Designing a nanobody against a Fis family transcriptional regulator

The starting design was a nanobody of 120 residues, modelled against a Fis family transcriptional regulator from Alteromonadales.

Starting design: QLQLVESGGGLVQAGGSLRLSCTASGRTGRMGWFRQGPGKEREFVARITRSGGYTYYADSVKGRFTISRDNAKNTLYLQMNSLKSEDTAVYYCAAESFAVVFPFDEFQSWGKGTRVTVSS

Target: MRKSDKKLDNQIVKALTQVCHSALEDIDGFEWLTHTVNFDNFPESLKVVCIFDRNAKLAHYLKSDNKDSLTLMITKSLVDIGVELKNAQNQIELDSEENCTLYHGGNWRKRLA

Predicted structure:
């Protein structure tokens, strides 16, 4: 990873950590989030994955009045550090521990590859 | 700095039961138990989600061990039943800090371990 890429990745991690704090307080069933990025294709390759515990909790979030809150928080936090997602709908994903267990035996490295 | 302190280890006869506890100095994300037997590498035992809603077990302990947590007490548990001599190891508590973004396969905080000896 280039020095400038490392600096940018650290900024992204800091911004997403703030989102994670807010989501843990505000969103029932939210567990954690992570990102993947290839700086040779930035910002298009940036993906943020938000992880819920169970599919029932994820479904409840998607039916709620607040169904866009994760997308809005992530988009704003990234804009604040000069990162503008080209297609937030495809670059911000929702998933669950339940699905990772069902389809990948709980192996997030395999599931997110 | 998150601190983890295990307790509950000891000497127990094969077929017996033992309950391990791990108290964290603050709120935690995902937590787990690992163990290291004599002459062996550290191995995964069990993992639990932040909320406690989902649990994962190594095949060697499935059906005999139960991981649980009490978030009000910042405490992780491992109930070990039907113990075998092969379960003799130092057991380590591991945790992620609350609301910190880390690589999804890594635990960043570890206890010093508690020894479990299963005699025949």
């Amino acid at each position: 990873m280039r020095k400038s890429d490392k600096k940018l990745d650290n900024q992204i991690v800091k911004a997403l950590t703030q989102v994670c704090h807010s989501a843990l307080e505000d969103i029932d069933g939210f567990e954690w989030l992570t990102h993947t990025v290839n700086f040779d294709n930035f910002p298009e390759s940036l993906k943020v994955v938000c992880i819920f515990d169970r599919n029932a909790k994820l479904a409840h979030y998607l039916k709620s009045d607040n169904k866009d809150s994760l997308t809005l928080m992530i988009t704003k936090s990234l804009v604040d550090i000069g990162v503008e997602l080209k297609n937030a709908q495809n670059q911000i994903e929702l998933d669950s521990e339940e699905n990772c267990t069902l389809y990948h035996g709980g192996n997030w490295r395999k599931r997110l590859a | 700095q998150l601190q983890l302190v295990e307790s509950g280890g000891g000497l127990v006869q094969a077929g017996g039961s033992l309950r391990l506890s791990c108290t964290a100095s603050g709120r935690t994300g995902r937590m787990g138990w690992f163990r290291q037997g004599p002459g062996k590498e550290r191995e995964f035992v069990a993992r639990i989600t932040r909320s406690g809603g989902y649990t994962y077990y190594a095949d060697s302990v499935k059906g005999r061990f139960t991981i649980s947590r009490d978030n009000a007490k910042n405490t992780l548990y491992l109930q070990m039943n039907s113990l075998k001599s092969e379960d003799t190891a130092v057991y380590y508590c591991a945790a992620e800090s609350f609301a910190v973004v880390f690589p999804f396969d890594e635990f960043q905080s570890w206890g010093k371990g508690t020894r479990v000896t299963v005699s025949s």

Nothing was measured in a laboratory: every structure and every effect was a computed prediction. Residues are numbered sequentially along each chain, without an antibody numbering scheme.

The binder's second hypervariable loop, CDR2, lay on an acidic surface. Its Arg50 and Ser51 held target Glu31, while its Thr49, Tyr54 and Tyr56 met the helix bearing target Glu97, Glu98 and Thr101. The third loop, CDR3, covered more hydrophobic ground, with Phe98 on target Leu24, Val101 on target Leu16, Thr17 and Leu33, and Phe104 among target Trp32, Trp108, Arg109 and Leu112. Each mutant was made from the best design so far, the incumbent, and compared with it.

1. The mutant with threonine 49 to histidine, arginine 50 to lysine, phenylalanine 104 to tyrosine and aspartate 105 to phenylalanine was predicted to bind far less tightly than the starting design. The old residues had supplied aromatic packing and salt bridges to target Glu31 and Arg109. The mutant could not be placed reliably, so there were no new contacts to read, and no single change could be blamed.

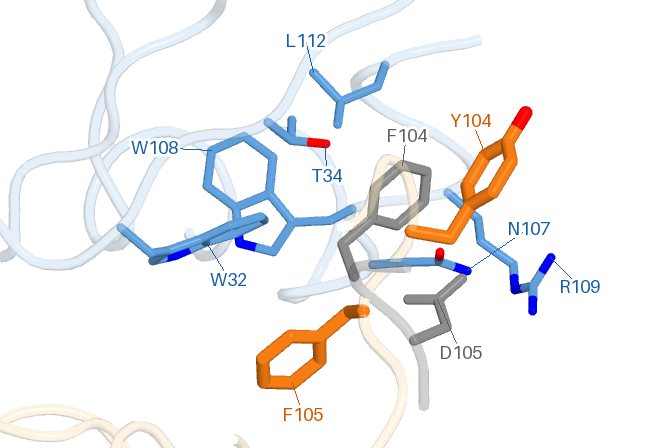
Aspartate 105 to phenylalanine and phenylalanine 104 to tyrosine, with old side chains gray, new ones orange, and target residues including Trp32, Trp108 and Arg109 blue. Throughout, dashed lines are the polar contacts of just the one model drawn; the description keeps to bonds found in a majority of the models.

2. With arginine 50 to histidine, predicted binding was on par with the incumbent. Histidine gave up the salt bridge to target Glu31 and a hydrogen bond to target Phe30, but kept the packing on target Leu24 and the backbone bond to Glu31. The salt bridge seemed dispensable, although a new one between binder Arg30 and target Glu97 may have compensated. The change was not kept.

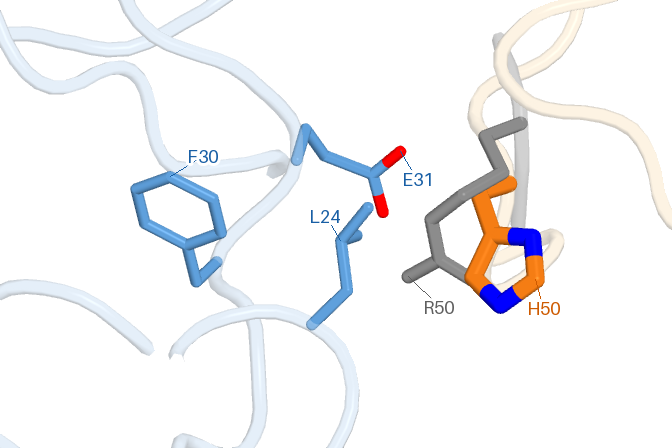
Arginine 50 to histidine, beside target Leu24, Phe30 and Glu31.

3. Modelling suggested that arginine 50 to asparagine, phenylalanine 98 to tyrosine, alanine 99 to serine and valine 101 to tryptophan together hindered recognition of the target. The binder shifted, and the first three positions kept little or no contact. Tryptophan rested on target Val13, away from valine's old site, perhaps because it was too large to fit there. The starting design remained the incumbent.

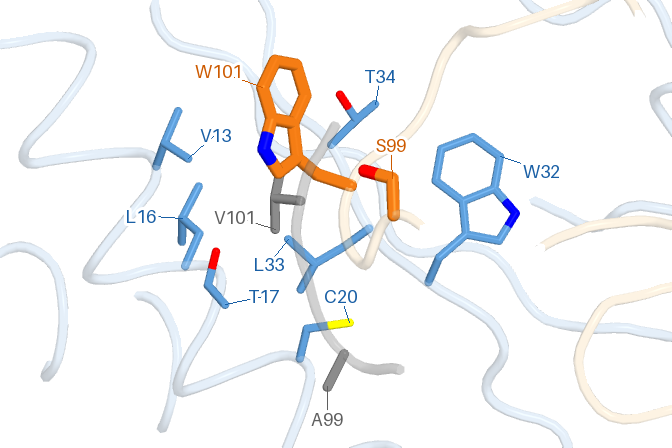
Valine 101 to tryptophan and alanine 99 to serine, with target Val13, Leu16, Thr17, Cys20 and Leu33.

4. In the modelled complex, tyrosine 54 to threonine was an affinity-enhancing change. Tyrosine had lain against target Glu98 and Thr101. Threonine instead touched target Glu97 and hydrogen-bonded to target Asp53 and Arg54, while binder Thr49 also gained a bond to that aspartate. A smaller polar side chain probably let CDR2 settle against this target loop. The mutant became the incumbent.

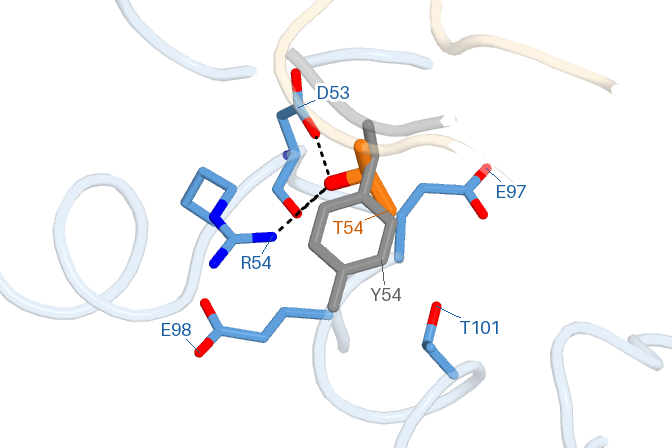
Tyrosine 54 to threonine, among target Asp53, Arg54, Glu97, Glu98 and Thr101.

5. Introduced together, threonine 49 to lysine, arginine 50 to asparagine, glycine 53 to arginine and aspartate 105 to leucine were a large setback for predicted binding. Binder Thr49 and Gly53 had both hydrogen-bonded to target Asp53, and long side chains may have crowded that close approach. No dependable pose emerged to confirm this, and the changes were dropped.

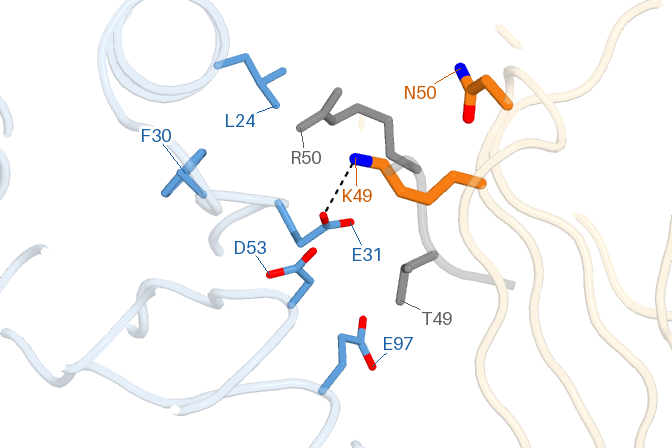
Threonine 49 to lysine and arginine 50 to asparagine, with target Leu24, Glu31, Asp53 and Glu97.

6. Alanine 99 to glycine, valine 101 to leucine, proline 103 to aspartate and phenylalanine 104 to proline together strengthened predicted binding. Leucine kept valine's contacts and also reached target Val13. Glycine and proline only grazed the target, and aspartate found no lasting partner. Binder Phe102, however, now occupied target Trp32, Trp108 and Leu112, the patch Phe104 had left, with its backbone bonded to target Leu33 and Thr34. The gain may have come from this reorganization of the loop, and all four changes were carried forward.

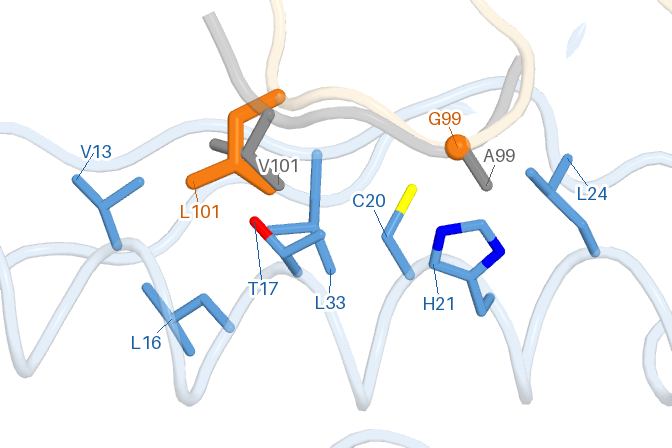
Valine 101 to leucine and alanine 99 to glycine, with target Val13, Leu16, Thr17, Cys20 and His21.

7. The mutant with threonine 54 to tyrosine, leucine 101 to isoleucine, phenylalanine 102 to proline and proline 104 to phenylalanine was expected to bind less tightly than the incumbent. Binder Phe104 recovered much of its old patch, but Tyr54 forfeited the hydrogen bonds to target Asp53 and Arg54. Binder Pro102, which has no amide hydrogen, made neither backbone bond to target Leu33 and Thr34. Either loss could have contributed, and the incumbent stood.

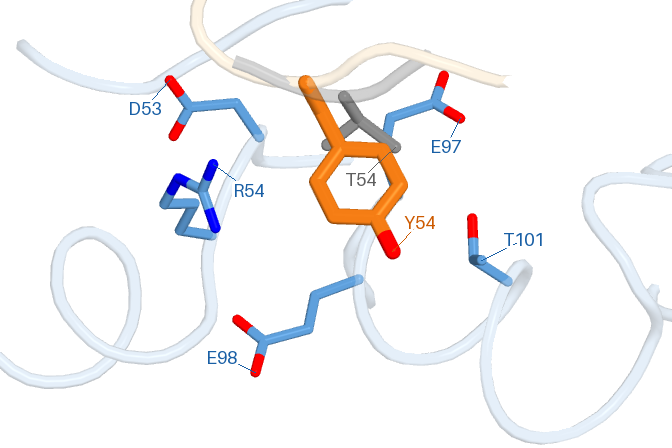
Threonine 54 to tyrosine, among target Asp53, Arg54, Glu97, Glu98 and Thr101.

8. With phenylalanine 98 to tyrosine, computed binding was about level with the incumbent. The ring still lay on target Leu24, and the residue added a hydrogen bond to target Glu25. Such a bond may gain little when it merely replaces bonds to water. The change was not adopted.

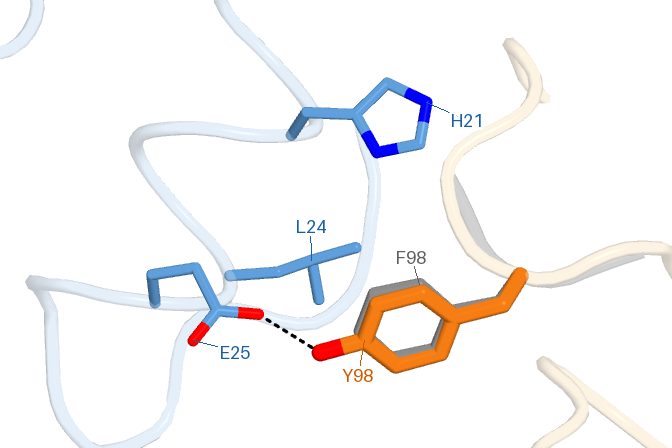
Phenylalanine 98 to tyrosine, beside target His21, Leu24 and Glu25.

9. Modelling suggested that glycine 52 to lysine did not appreciably affect recognition. Like glycine, lysine only brushed target Asp53, forming no salt bridge, and binder Thr54 lost its bond to target Arg54. Simply placing a positive charge near an acid appeared insufficient, and glycine stayed.

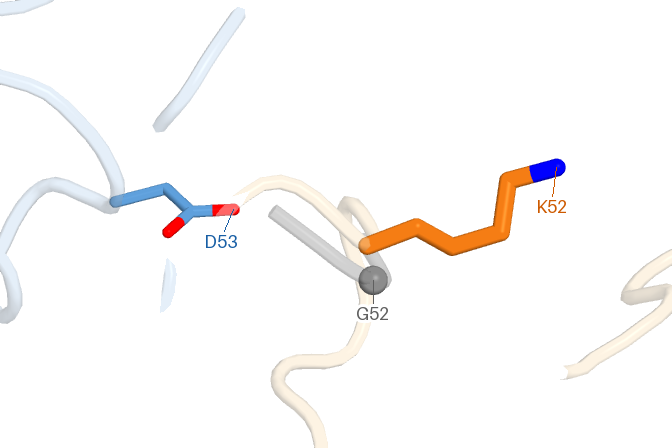
Glycine 52 to lysine, near target Asp53.

10. For the binder in complex with the target, threonine 49 to lysine was predicted to be a strongly affinity-reducing change. Threonine had sat against target Asp53 and Glu97, hydrogen-bonding to the former, whereas the lysine mutant had no trustworthy pose. Since lysine's charge should suit those acids, lack of room was the likelier explanation. This change, which was discarded, might alone have accounted for the fifth mutant's result.

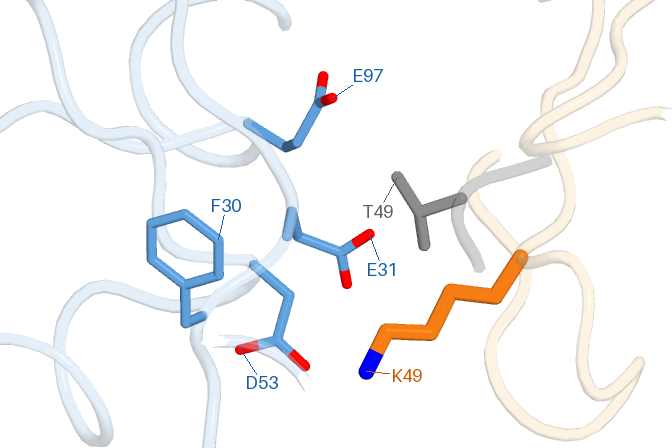
Threonine 49 to lysine, with target Phe30, Glu31, Asp53 and Glu97.

11. Introduced into the incumbent, arginine 50 to tryptophan, serine 97 to proline, phenylalanine 98 to proline and phenylalanine 102 to proline were neutral for predicted binding. Tryptophan kept only the backbone bond to target Glu31, the prolines made little or no contact, and the packing and backbone bonds of binder Phe102 disappeared. Binder Arg30 regained target Trp32 and Glu97, but the contacts did not fully explain why so much loss cost so little. The incumbent was retained.

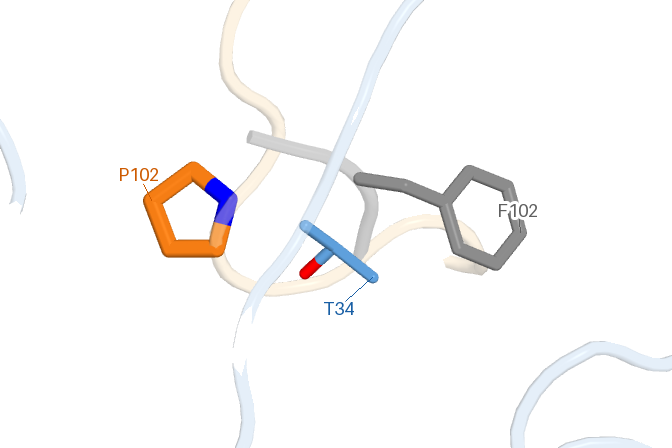
Phenylalanine 102 to proline near target Thr34, with the old binder laid onto the new pose.

12. Serine 51 to glutamate left predicted binding essentially as it was. Serine's side-chain bonds to target Glu31 and Asp53 went, and the new carboxylate sat near those acids and target Asp28. The backbone bond to Glu31 survived, however, and a new bond to the backbone of target Gly29 may have offset the repulsion. Serine was kept.

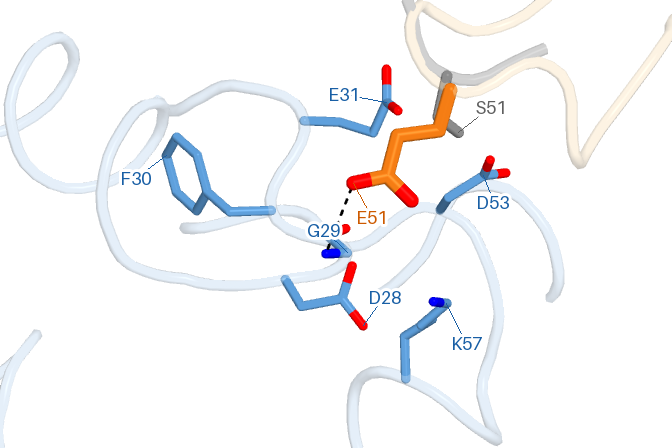
Serine 51 to glutamate, with target Asp28, Gly29, Glu31 and Asp53.

13. The mutant with threonine 49 to serine, phenylalanine 98 to proline, leucine 101 to proline and phenylalanine 102 to isoleucine was predicted to bind about as tightly as the incumbent. Serine preserved the hydrogen bond to target Asp53. In CDR3, Pro98 scarcely reached target Leu24, Pro101 lay on target Trp32, and Ile102 held no stable contact. Gains by binder Arg30, and by binder Val100 on target Thr17, perhaps balanced the losses. None of the changes was retained.

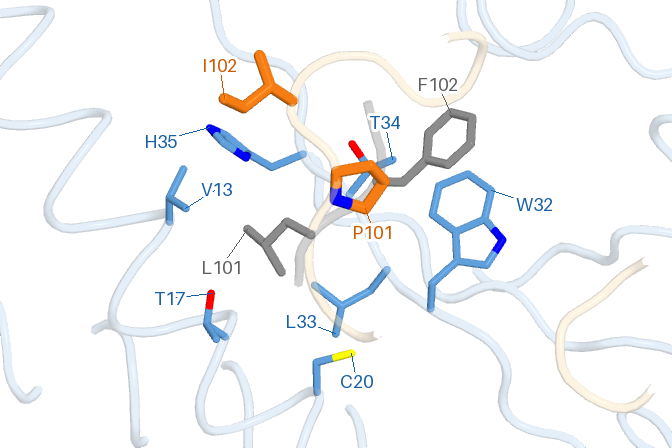
Leucine 101 to proline and phenylalanine 102 to isoleucine, with target Val13, Thr17, Trp32, Leu33 and Thr34.

14. With phenylalanine 98 to proline alone, predicted binding was tighter than the incumbent's. Proline hardly touched target Leu24, where phenylalanine had packed, so its own contacts did not explain the gain. Elsewhere, binder Leu101 left target Val13, Leu16 and Thr17, binder Thr49 reached target Glu31, and binder Arg30 gained packing on target Trp32 and a salt bridge to target Glu97. Proline restricts the backbone and may have favored a different seating of CDR3, a benefit possibly masked by its companions in earlier mutants. This became the incumbent.

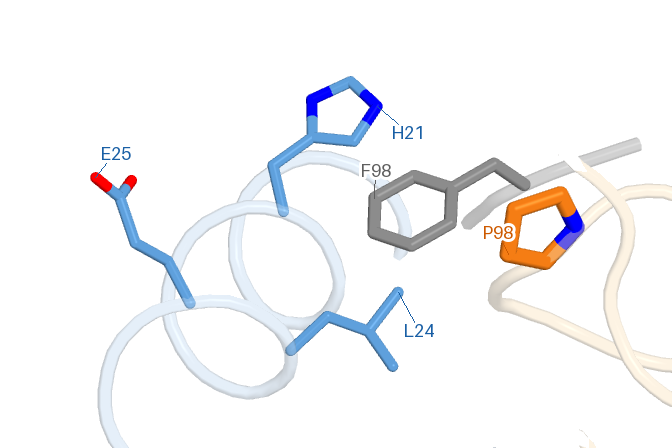
Phenylalanine 98 to proline, beside target His21, Leu24 and Glu25.

15. Modelling suggested that threonine 54 to histidine made little difference to recognition. The hydrogen bonds to target Asp53 and Arg54 were lost, but histidine lay against target Asp53, Glu97, Glu98 and Thr101 and bonded to the last. Threonine's network thus seemed replaceable by another that tyrosine had not provided. Threonine stayed.

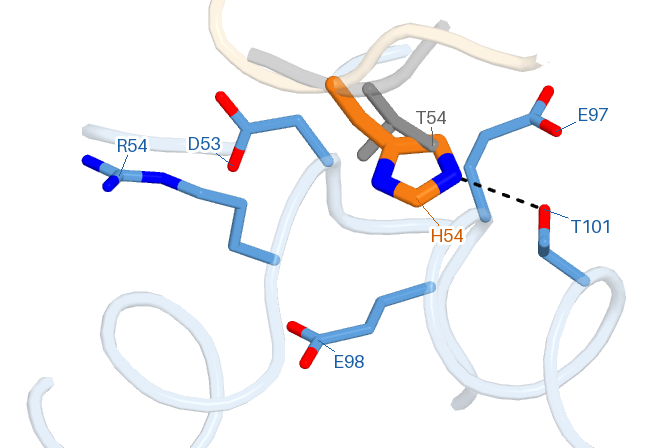
Threonine 54 to histidine, among target Asp53, Arg54, Glu97, Glu98 and Thr101.

16. In the computed complex, glycine 99 to valine was an affinity-reducing change. In the incumbent, glycine made a backbone-to-backbone hydrogen bond with target Leu33. Valine exchanged it for packing on target Thr17 and Cys20, suggesting that a branched side chain kept the loop from pairing with the strand at this point. The change was dropped.

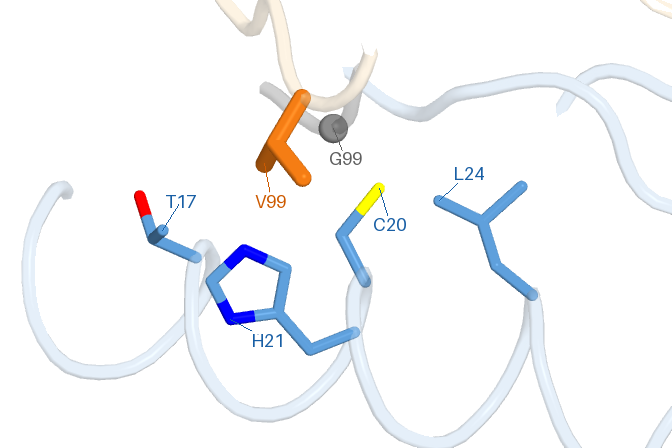
Glycine 99 to valine, with target Thr17, Cys20, His21 and Leu24.

17. Introduced into the same incumbent, glycine 99 to proline was a large setback for predicted binding. Proline leaned on target Leu24, the backbone bond to target Leu33 vanished, and binder Val100 also left target Leu16 and Leu33. Proline can neither donate a backbone hydrogen bond nor adopt many of glycine's conformations, and displacing its neighbor probably added to the cost. Glycine was kept.

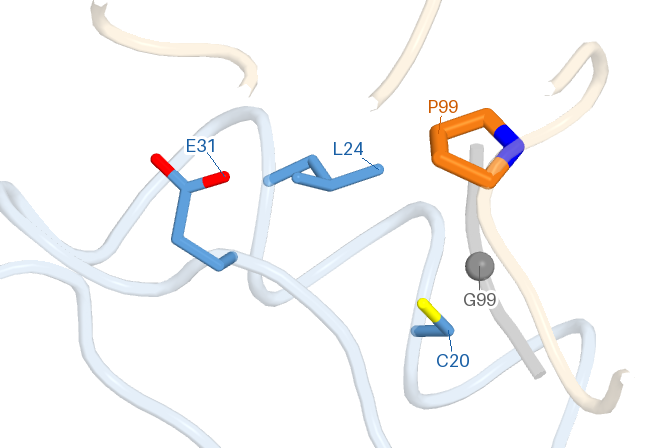
Glycine 99 to proline, with target Cys20, Leu24 and Glu31.

The best design overall was the fourteenth mutant, which had a confidently modelled interface and was predicted to bind far better than the start. It carried tyrosine 54 to threonine, phenylalanine 98 to proline, alanine 99 to glycine, valine 101 to leucine, proline 103 to aspartate and phenylalanine 104 to proline.

Final design: QLQLVESGGGLVQAGGSLRLSCTASGRTGRMGWFRQGPGKEREFVARITRSGGTTYYADSVKGRFTISRDNAKNTLYLQMNSLKSEDTAVYYCAAESPGVLFDPDEFQSWGKGTRVTVSS

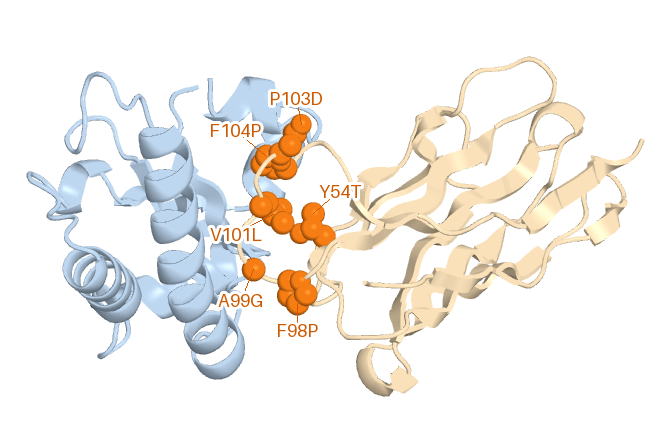
The whole final complex, with the target pale blue, the binder pale orange, and side chains that differ from the start as orange spheres.

Against target Glu31, Asp53 and Glu97, the predictions favored compact hydrogen-bonding residues over added positive charge. Binder position 49 suited threonine, with serine tolerated in combination, and position 54 suited threonine or histidine over tyrosine. Binder positions 50 to 52 were more forgiving. In the final model, binder Arg30 and Arg47 formed salt bridges to target Glu97, although neither was ever changed.

Along the strand from target Trp32 to Thr34, the predictions favored a CDR3 able to pair through its backbone, with proline at 98 and glycine at 99. Binder Gly99 and Leu101 bonded to target Leu33, and hydrophobic side chains packed around them: Val100 on target Leu16 and Leu33, Leu101 and Pro104 on target Trp32, and Phe102 on target Val13. Binder Asp103 and Asp105 paired with target Arg109, though their separate value was untested. The clearest things to avoid, on these predictions, were a long side chain such as lysine at binder position 49 and valine or, above all, proline at position 99.